Designing a nanobody against EPS8-like protein 3

The target is epidermal growth factor receptor kinase substrate 8-like protein 3.

Target sequence: APFPGLARALYEFRGRNPQELSVRMGDTLQVLDQRKKWWLVQDSQGEKGYVPSNILEPLGQGPPNLHPNSSPAEVTAWLKDKGFSRVTVRCLGVLTGHQLLQMSPEELRAVCPEEWRRVLFKLSSVRTSLGVRD

Starting nanobody, numbered sequentially along the chain: QVQLVESGGGLVQPGGSLRLSCAASGFSISRNRVGWYRQAPGKQRELVARFISILLQVYADSVKGRFTISGDNAKNTVYLQMNSLKPEDTAVYYCNAVDYLGLLSTRLYHYWGQGTQVTVSS

The structures and the effects of each substitution are computed predictions, not measurements.

Problem: The first template, or best design so far, is the starting nanobody. It has no reliable placement on the target, so the contacts of its CDR2 residues Ser53 and Leu56 are unknown. Does the S53Q+L56V mutant lose predicted affinity?

Solution: Yes, predicted affinity is lost, and the template stays. The mutant cannot be placed either, so no contacts explain the loss.

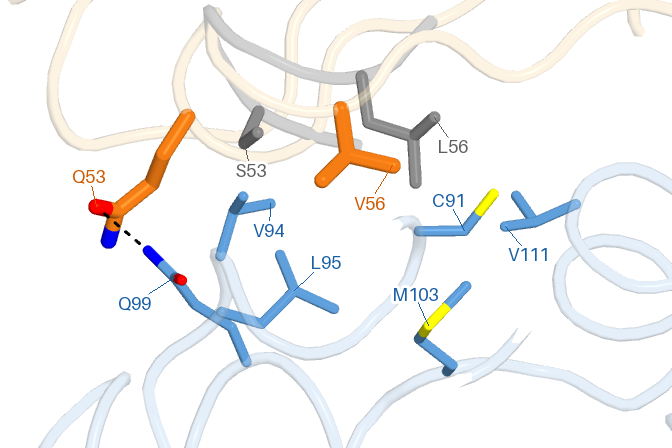
S53Q and L56V near target Val94, Leu95, Gln99 and Val111, with old side chains gray, new ones orange and target residues blue. Only one of the repeated predictions is pictured each time, with dashes for its possible hydrogen bonds; a bond that most other predictions lack is treated as absent in the text.

Problem: Binder Ile52 in CDR2 and Leu104 in CDR3 have no known partners. Is I52R+L104Y predicted to make the binder stickier?

Solution: No, it is predicted to be less sticky and is dropped. The added charge and aromatic ring bring no clear binding mode, leaving the cause open.

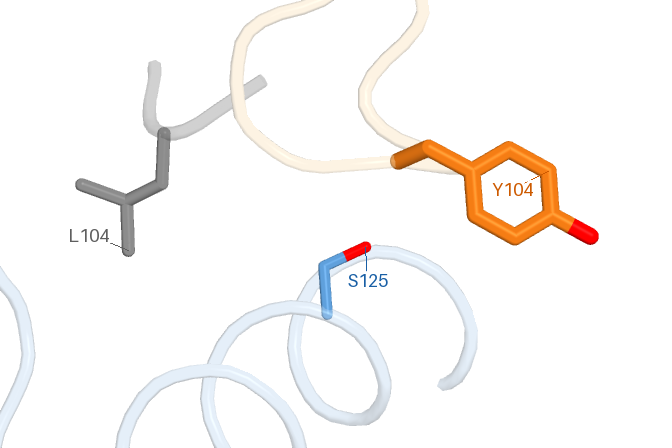
An overlay of L104Y near target Ser125.

Problem: L56V+L103V+L104F shortens two binder leucines, in CDR2 and CDR3, and makes a third aromatic, all without established contacts. Can you tell whether the binder becomes less sticky in the prediction?

Solution: Yes, it is modelled as less sticky, and the template stands. No dependable complex emerges to show why.

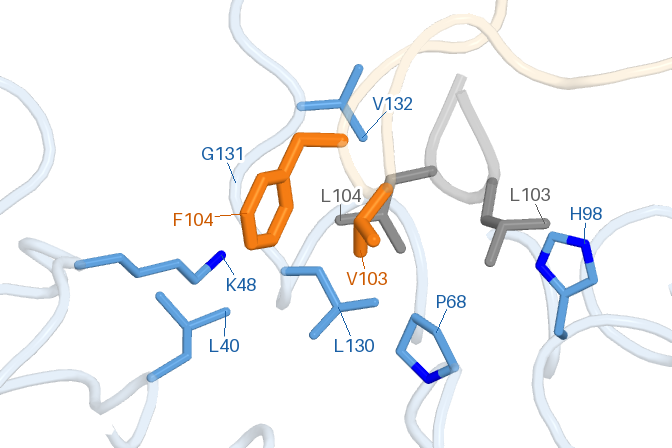
L103V and L104F with target Pro68, His98, Leu130 and Gly131.

Problem: Binder Leu55 and Val58 in CDR2 and Tyr100 in CDR3 have no assigned contacts. Is L55E+V58I+Y100R expected to bind more tightly than the template?

Solution: Yes, tighter binding is predicted, and this mutant becomes the template. It now docks in a defined way, with binder Glu55 against target Val94, and binder Ile58 against the target's helical Glu107, Ala110 and Val111. Binder Arg100 lies on target Gln102 and hydrogen-bonds to the backbone of Leu101 and Met103. Arginine's reach toward backbone oxygens may offset the like charge of nearby target Arg127, though no substitution can be credited alone.

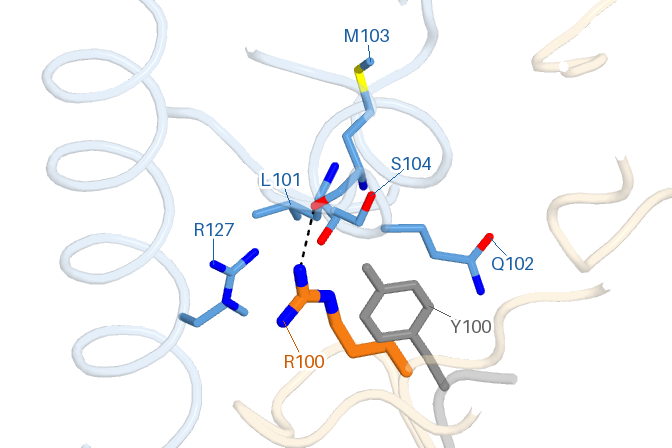
An overlay of Y100R with target Leu101, Gln102, Met103 and Arg127.

Problem: Binder Arg31 in CDR1 grazes target His98 and Gln102, while binder Arg100 bonds to the target's backbone. Describe the change in predicted affinity from R31W+R100K.

Solution: Predicted affinity falls, and the template is kept. The docking becomes uncertain. Lysine keeps the charge but may not reproduce arginine's spread of hydrogen bonds, and the bulky tryptophan could also contribute.

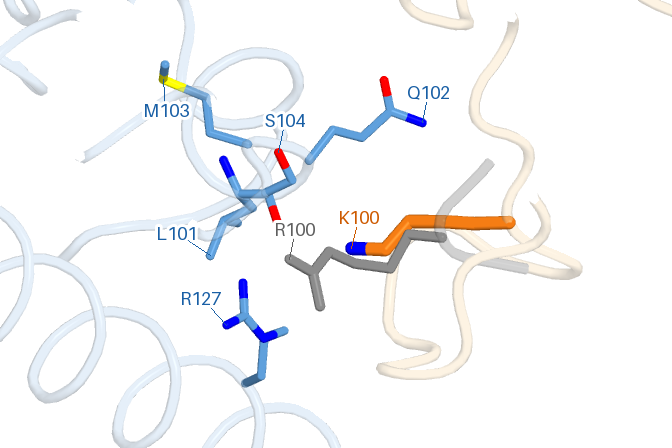
An overlay of R100K beside target Leu101, Gln102 and Met103.

Problem: R31L+R100L+L104E replaces the same two arginines and binder Leu104, which rests on target Leu130. Does this mutant lose predicted affinity?

Solution: Yes, the predicted loss is large, and the mutant is discarded. It has no settled position. Leucine's side chain cannot donate hydrogen bonds, and glutamate probably suits a nonpolar neighbour poorly.

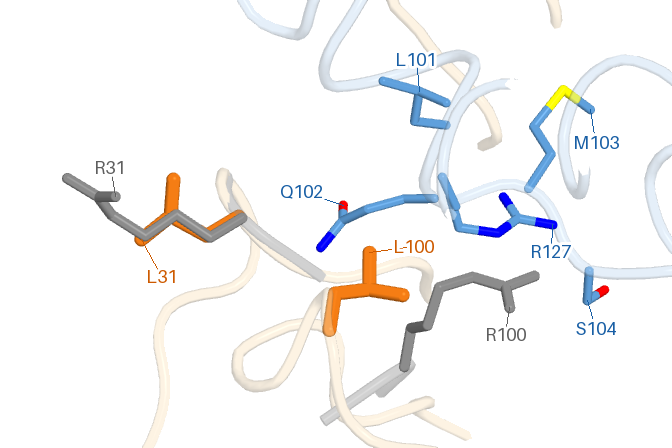
R31L and R100L overlaid with target Leu101, Gln102, Met103 and Arg127.

Problem: Binder Arg33 in CDR1 forms a salt bridge with target Glu107, bonds to the backbone of target Gln99 and touches target Gln102. Binder Leu56 nestles against target Leu95 and Val111, while binder Arg31 makes only glancing contact. Is R31T+R33I+L56V predicted to make the binder stickier?

Solution: No, it is predicted to be less sticky, so the template remains. The placement turns unreliable, plausibly because isoleucine cannot form the salt bridge and valine reaches less far toward the hydrophobic patch.

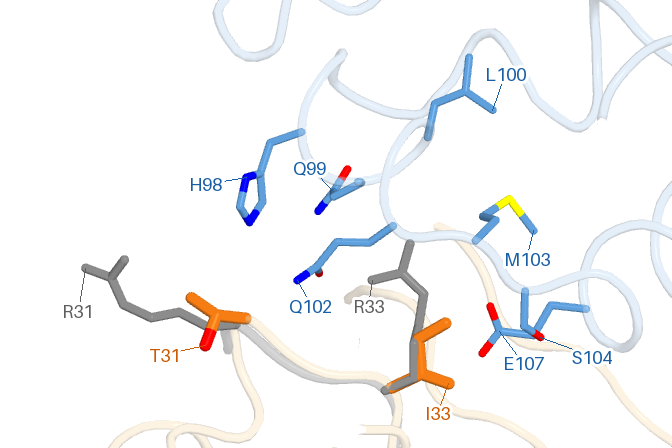
R31T and R33I overlaid near target His98, Gln99, Gln102 and Glu107.

Problem: L56P+R100P+L103S alters the binder's patch-covering Leu56, its backbone-binding Arg100 and its Leu103, which meets target Pro68 and His98. Can you say whether the modelled binder becomes less sticky?

Solution: Yes, it is far less sticky by prediction and is set aside. No clear complex forms. All three side chains lose their chemistry, and the prolines may also distort the loops.

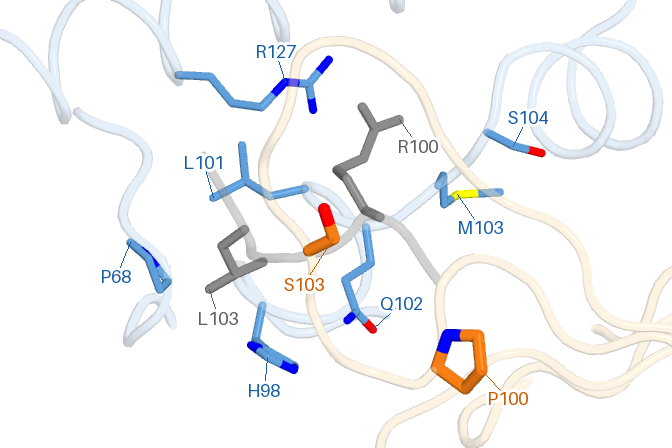
R100P and L103S overlaid with target Pro68, His98, Leu101 and Gln102.

Problem: Binder Arg33 pairs with target Glu107, and binder Leu56 covers target Leu95 and Val111. Is R33K+L56Y expected to bind more tightly than the template?

Solution: No, predicted binding is much weaker, and the template holds. The mutant's position is unresolved. Charge alone may not replace arginine's geometry, or tyrosine may crowd the patch.

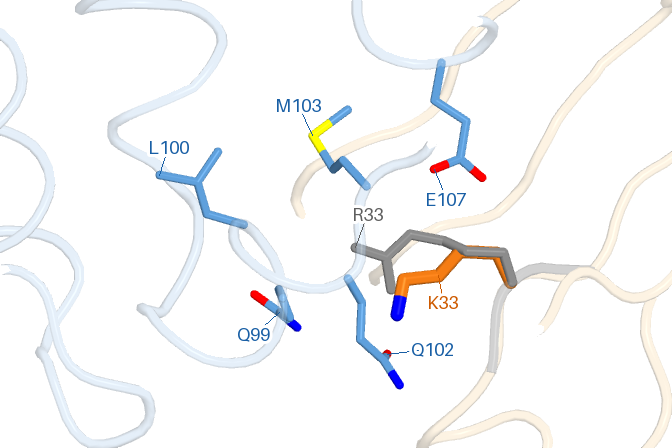
An overlay of R33K near target Gln99, Gln102 and Glu107.

Problem: Binder Ser53 brushes target Leu95 and Gln99, and binder Ile58 sits on target Glu107, Ala110 and Val111. Describe the change in predicted affinity from S53Q+I58Y.

Solution: Predicted affinity falls sharply, and neither substitution is kept. The defined docking disappears. Both side chains grow, so crowding against the target's helices is a possible cause.

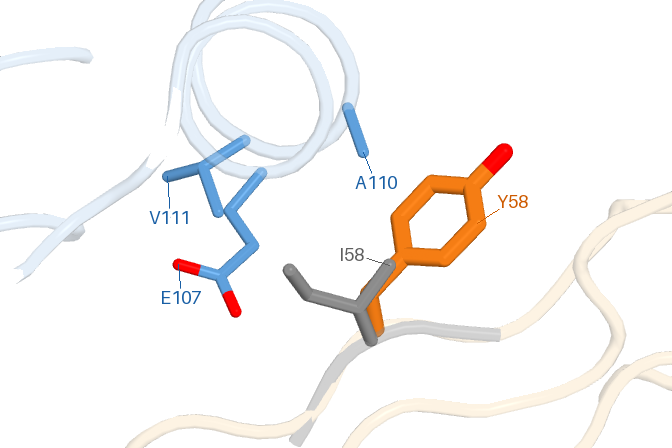
An overlay of I58Y against target Glu107, Ala110 and Val111.

Problem: R33K+L56D+L103S changes the binder's salt-bridging Arg33, its Leu56 on target Leu95 and Val111, and its Leu103 on target Pro68 and His98. Does the mutant lose predicted affinity?

Solution: Yes, much predicted affinity is lost, and the template is unchanged. No trustworthy placement remains. Small polar residues probably give up the leucines' packing, with aspartate putting a charge against nonpolar surface; lysine's share cannot be separated.

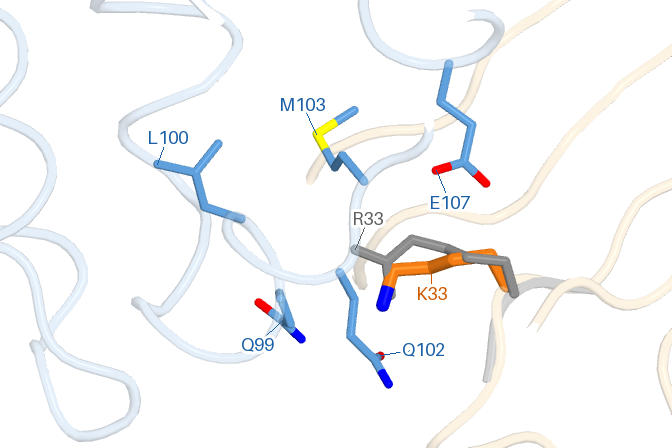
R33K overlaid beside target Gln99, Met103 and Glu107.

Problem: Binder Arg50 in CDR2 forms a salt bridge with target Glu107. In CDR3, Leu103 meets target Pro68 and His98, and Leu108 touches target Ser104. Is R50K+L103Y+L108E predicted to make the binder stickier?

Solution: Yes, it is predicted to be stickier and becomes the template. Binder Lys50 keeps the salt bridge, while binder Glu108 only skims target Ser104. Binder Tyr103 keeps leucine's partners, adds target Leu101, Gln102, Arg127 and Leu130, and hydrogen-bonds to target His98. This broad ring with a polar tip is the likeliest contributor, although it is not tested alone.

Elsewhere in the binder, the Arg31 backbone bonds to target His98, Leu104 moves from target Leu130 to Gly131, and Arg100 loses its bond to target Leu101.

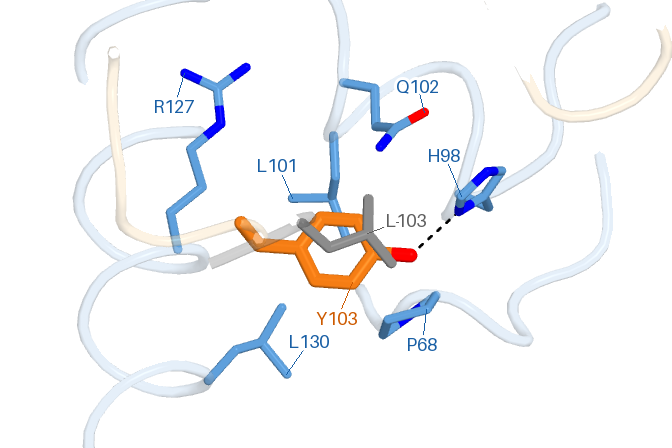
L103Y among target Pro68, His98, Leu101, Gln102, Arg127 and Leu130.

Problem: In the binder, Arg31 bonds through its backbone to target His98, Ser53 grazes target Leu95 and Gln99, and Arg100 lies on target Gln102. Can you tell whether R31Q+S53M+R100K is predicted to be less sticky?

Solution: Yes, far less sticky in the prediction, so the template stays. The binder shifts: its Met53 presses on target Leu95 and Gln99, its Lys100 bonds to the backbone of target Gln102, and its Tyr37 bonds to target Glu106. However, its Gln31 finds no lasting partner, and its Arg33 and Tyr103 lose their bonds to target Gln99 and His98, respectively. The new contacts apparently fail to repay those lost.

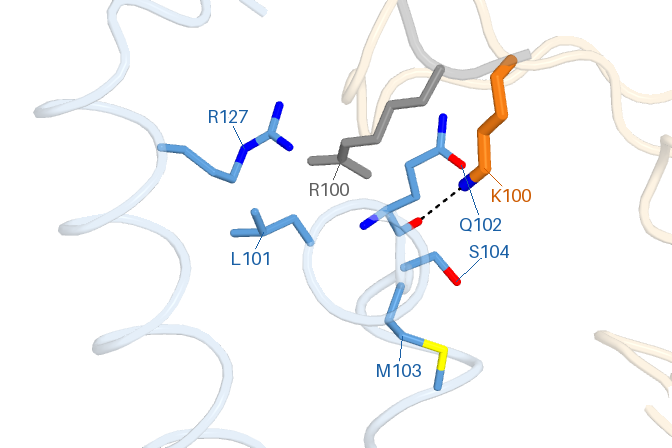
R100K with target Leu101, Gln102, Met103 and Arg127.

Problem: Binder Ile52 lightly touches target Leu95, Gln99, Met103 and Glu107, while binder Tyr103 bonds to target His98 and packs around it. Is I52A+Y103W expected to bind more tightly than the template?

Solution: No, computed binding is much weaker, and the mutant is dropped. Its docking is unclear. Tryptophan lacks tyrosine's hydroxyl and may be too large, while alanine may leave a gap.

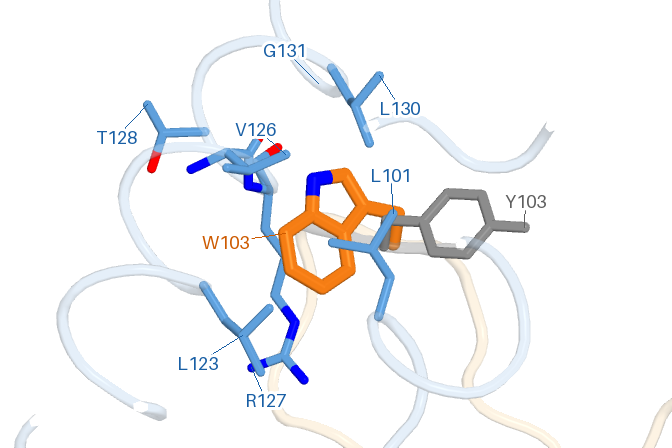
An overlay of Y103W near target Leu101, Val126, Arg127 and Leu130.

Problem: In CDR3, Asp99 has no consistent target contact, and Leu104 rests on target Gly131. Describe the change in predicted affinity from D99T+L104V.

Solution: Predicted affinity rises, and both substitutions are kept. Binder Thr99 also lacks a steady partner, and binder Val104 merely brushes target Arg127, Leu130 and Gly131, so their own contacts do not explain the gain. The loops may settle differently: binder Arg31 gains a hydrogen bond to target His98, and binder Arg33 and Gly102 gain bonds to target Gln102. Meanwhile, binder Arg33 releases target Gln99, and binder Tyr103 leaves target Leu130.

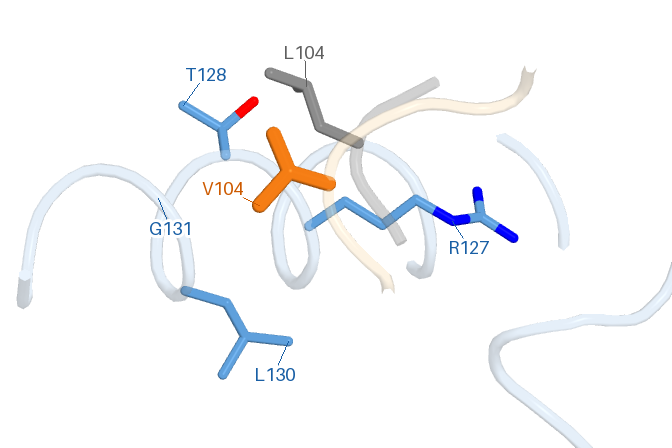
L104V beside target Arg127, Thr128, Leu130 and Gly131.

The best design overall carries R50K+L55E+V58I+D99T+Y100R+L103Y+L104V+L108E. It is predicted to bind far better than the start, with moderate confidence in its interface.

Final sequence: QVQLVESGGGLVQPGGSLRLSCAASGFSISRNRVGWYRQAPGKQRELVAKFISIELQIYADSVKGRFTISGDNAKNTVYLQMNSLKPEDTAVYYCNAVTRLGYVSTREYHYWGQGTQVTVSS

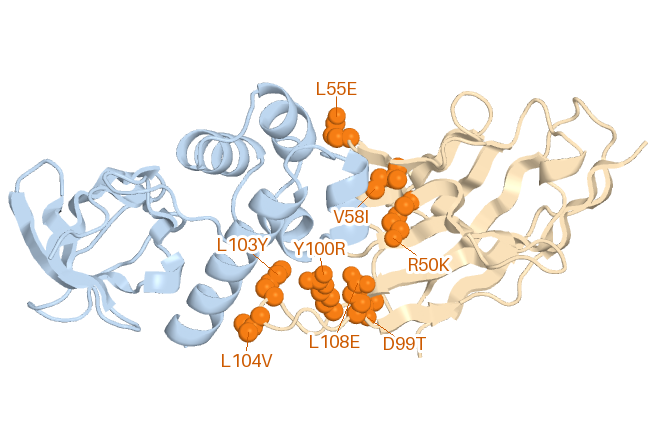
The whole final complex, with the target pale blue, the binder pale orange and side chains that differ from the start as orange spheres.

The predictions favor positive side chains facing target Glu107, supplied by binder Arg33 and Lys50. They favor medium-sized aliphatic residues in CDR2, with Leu56 and Ile58 covering target Leu95, Ala110 and Val111, and Ile52 against target Glu107; alongside them, binder Glu55 rests on target Val94. In CDR3 they favor Arg100 for bonding to the target backbone from Leu101 to Met103, and Tyr103 for packing on target Pro68 and Leu101 while sharing target His98 with binder Arg31.

Because the substitutions come in groups, the warnings about single positions are inferences. The predictions disfavor replacing binder Arg33 or Arg100, even with lysine, exchanging Arg31 or Leu56, or enlarging Ser53 or Ile58. They also disfavor proline at the binder's contact positions, and either serine or tryptophan at its position 103.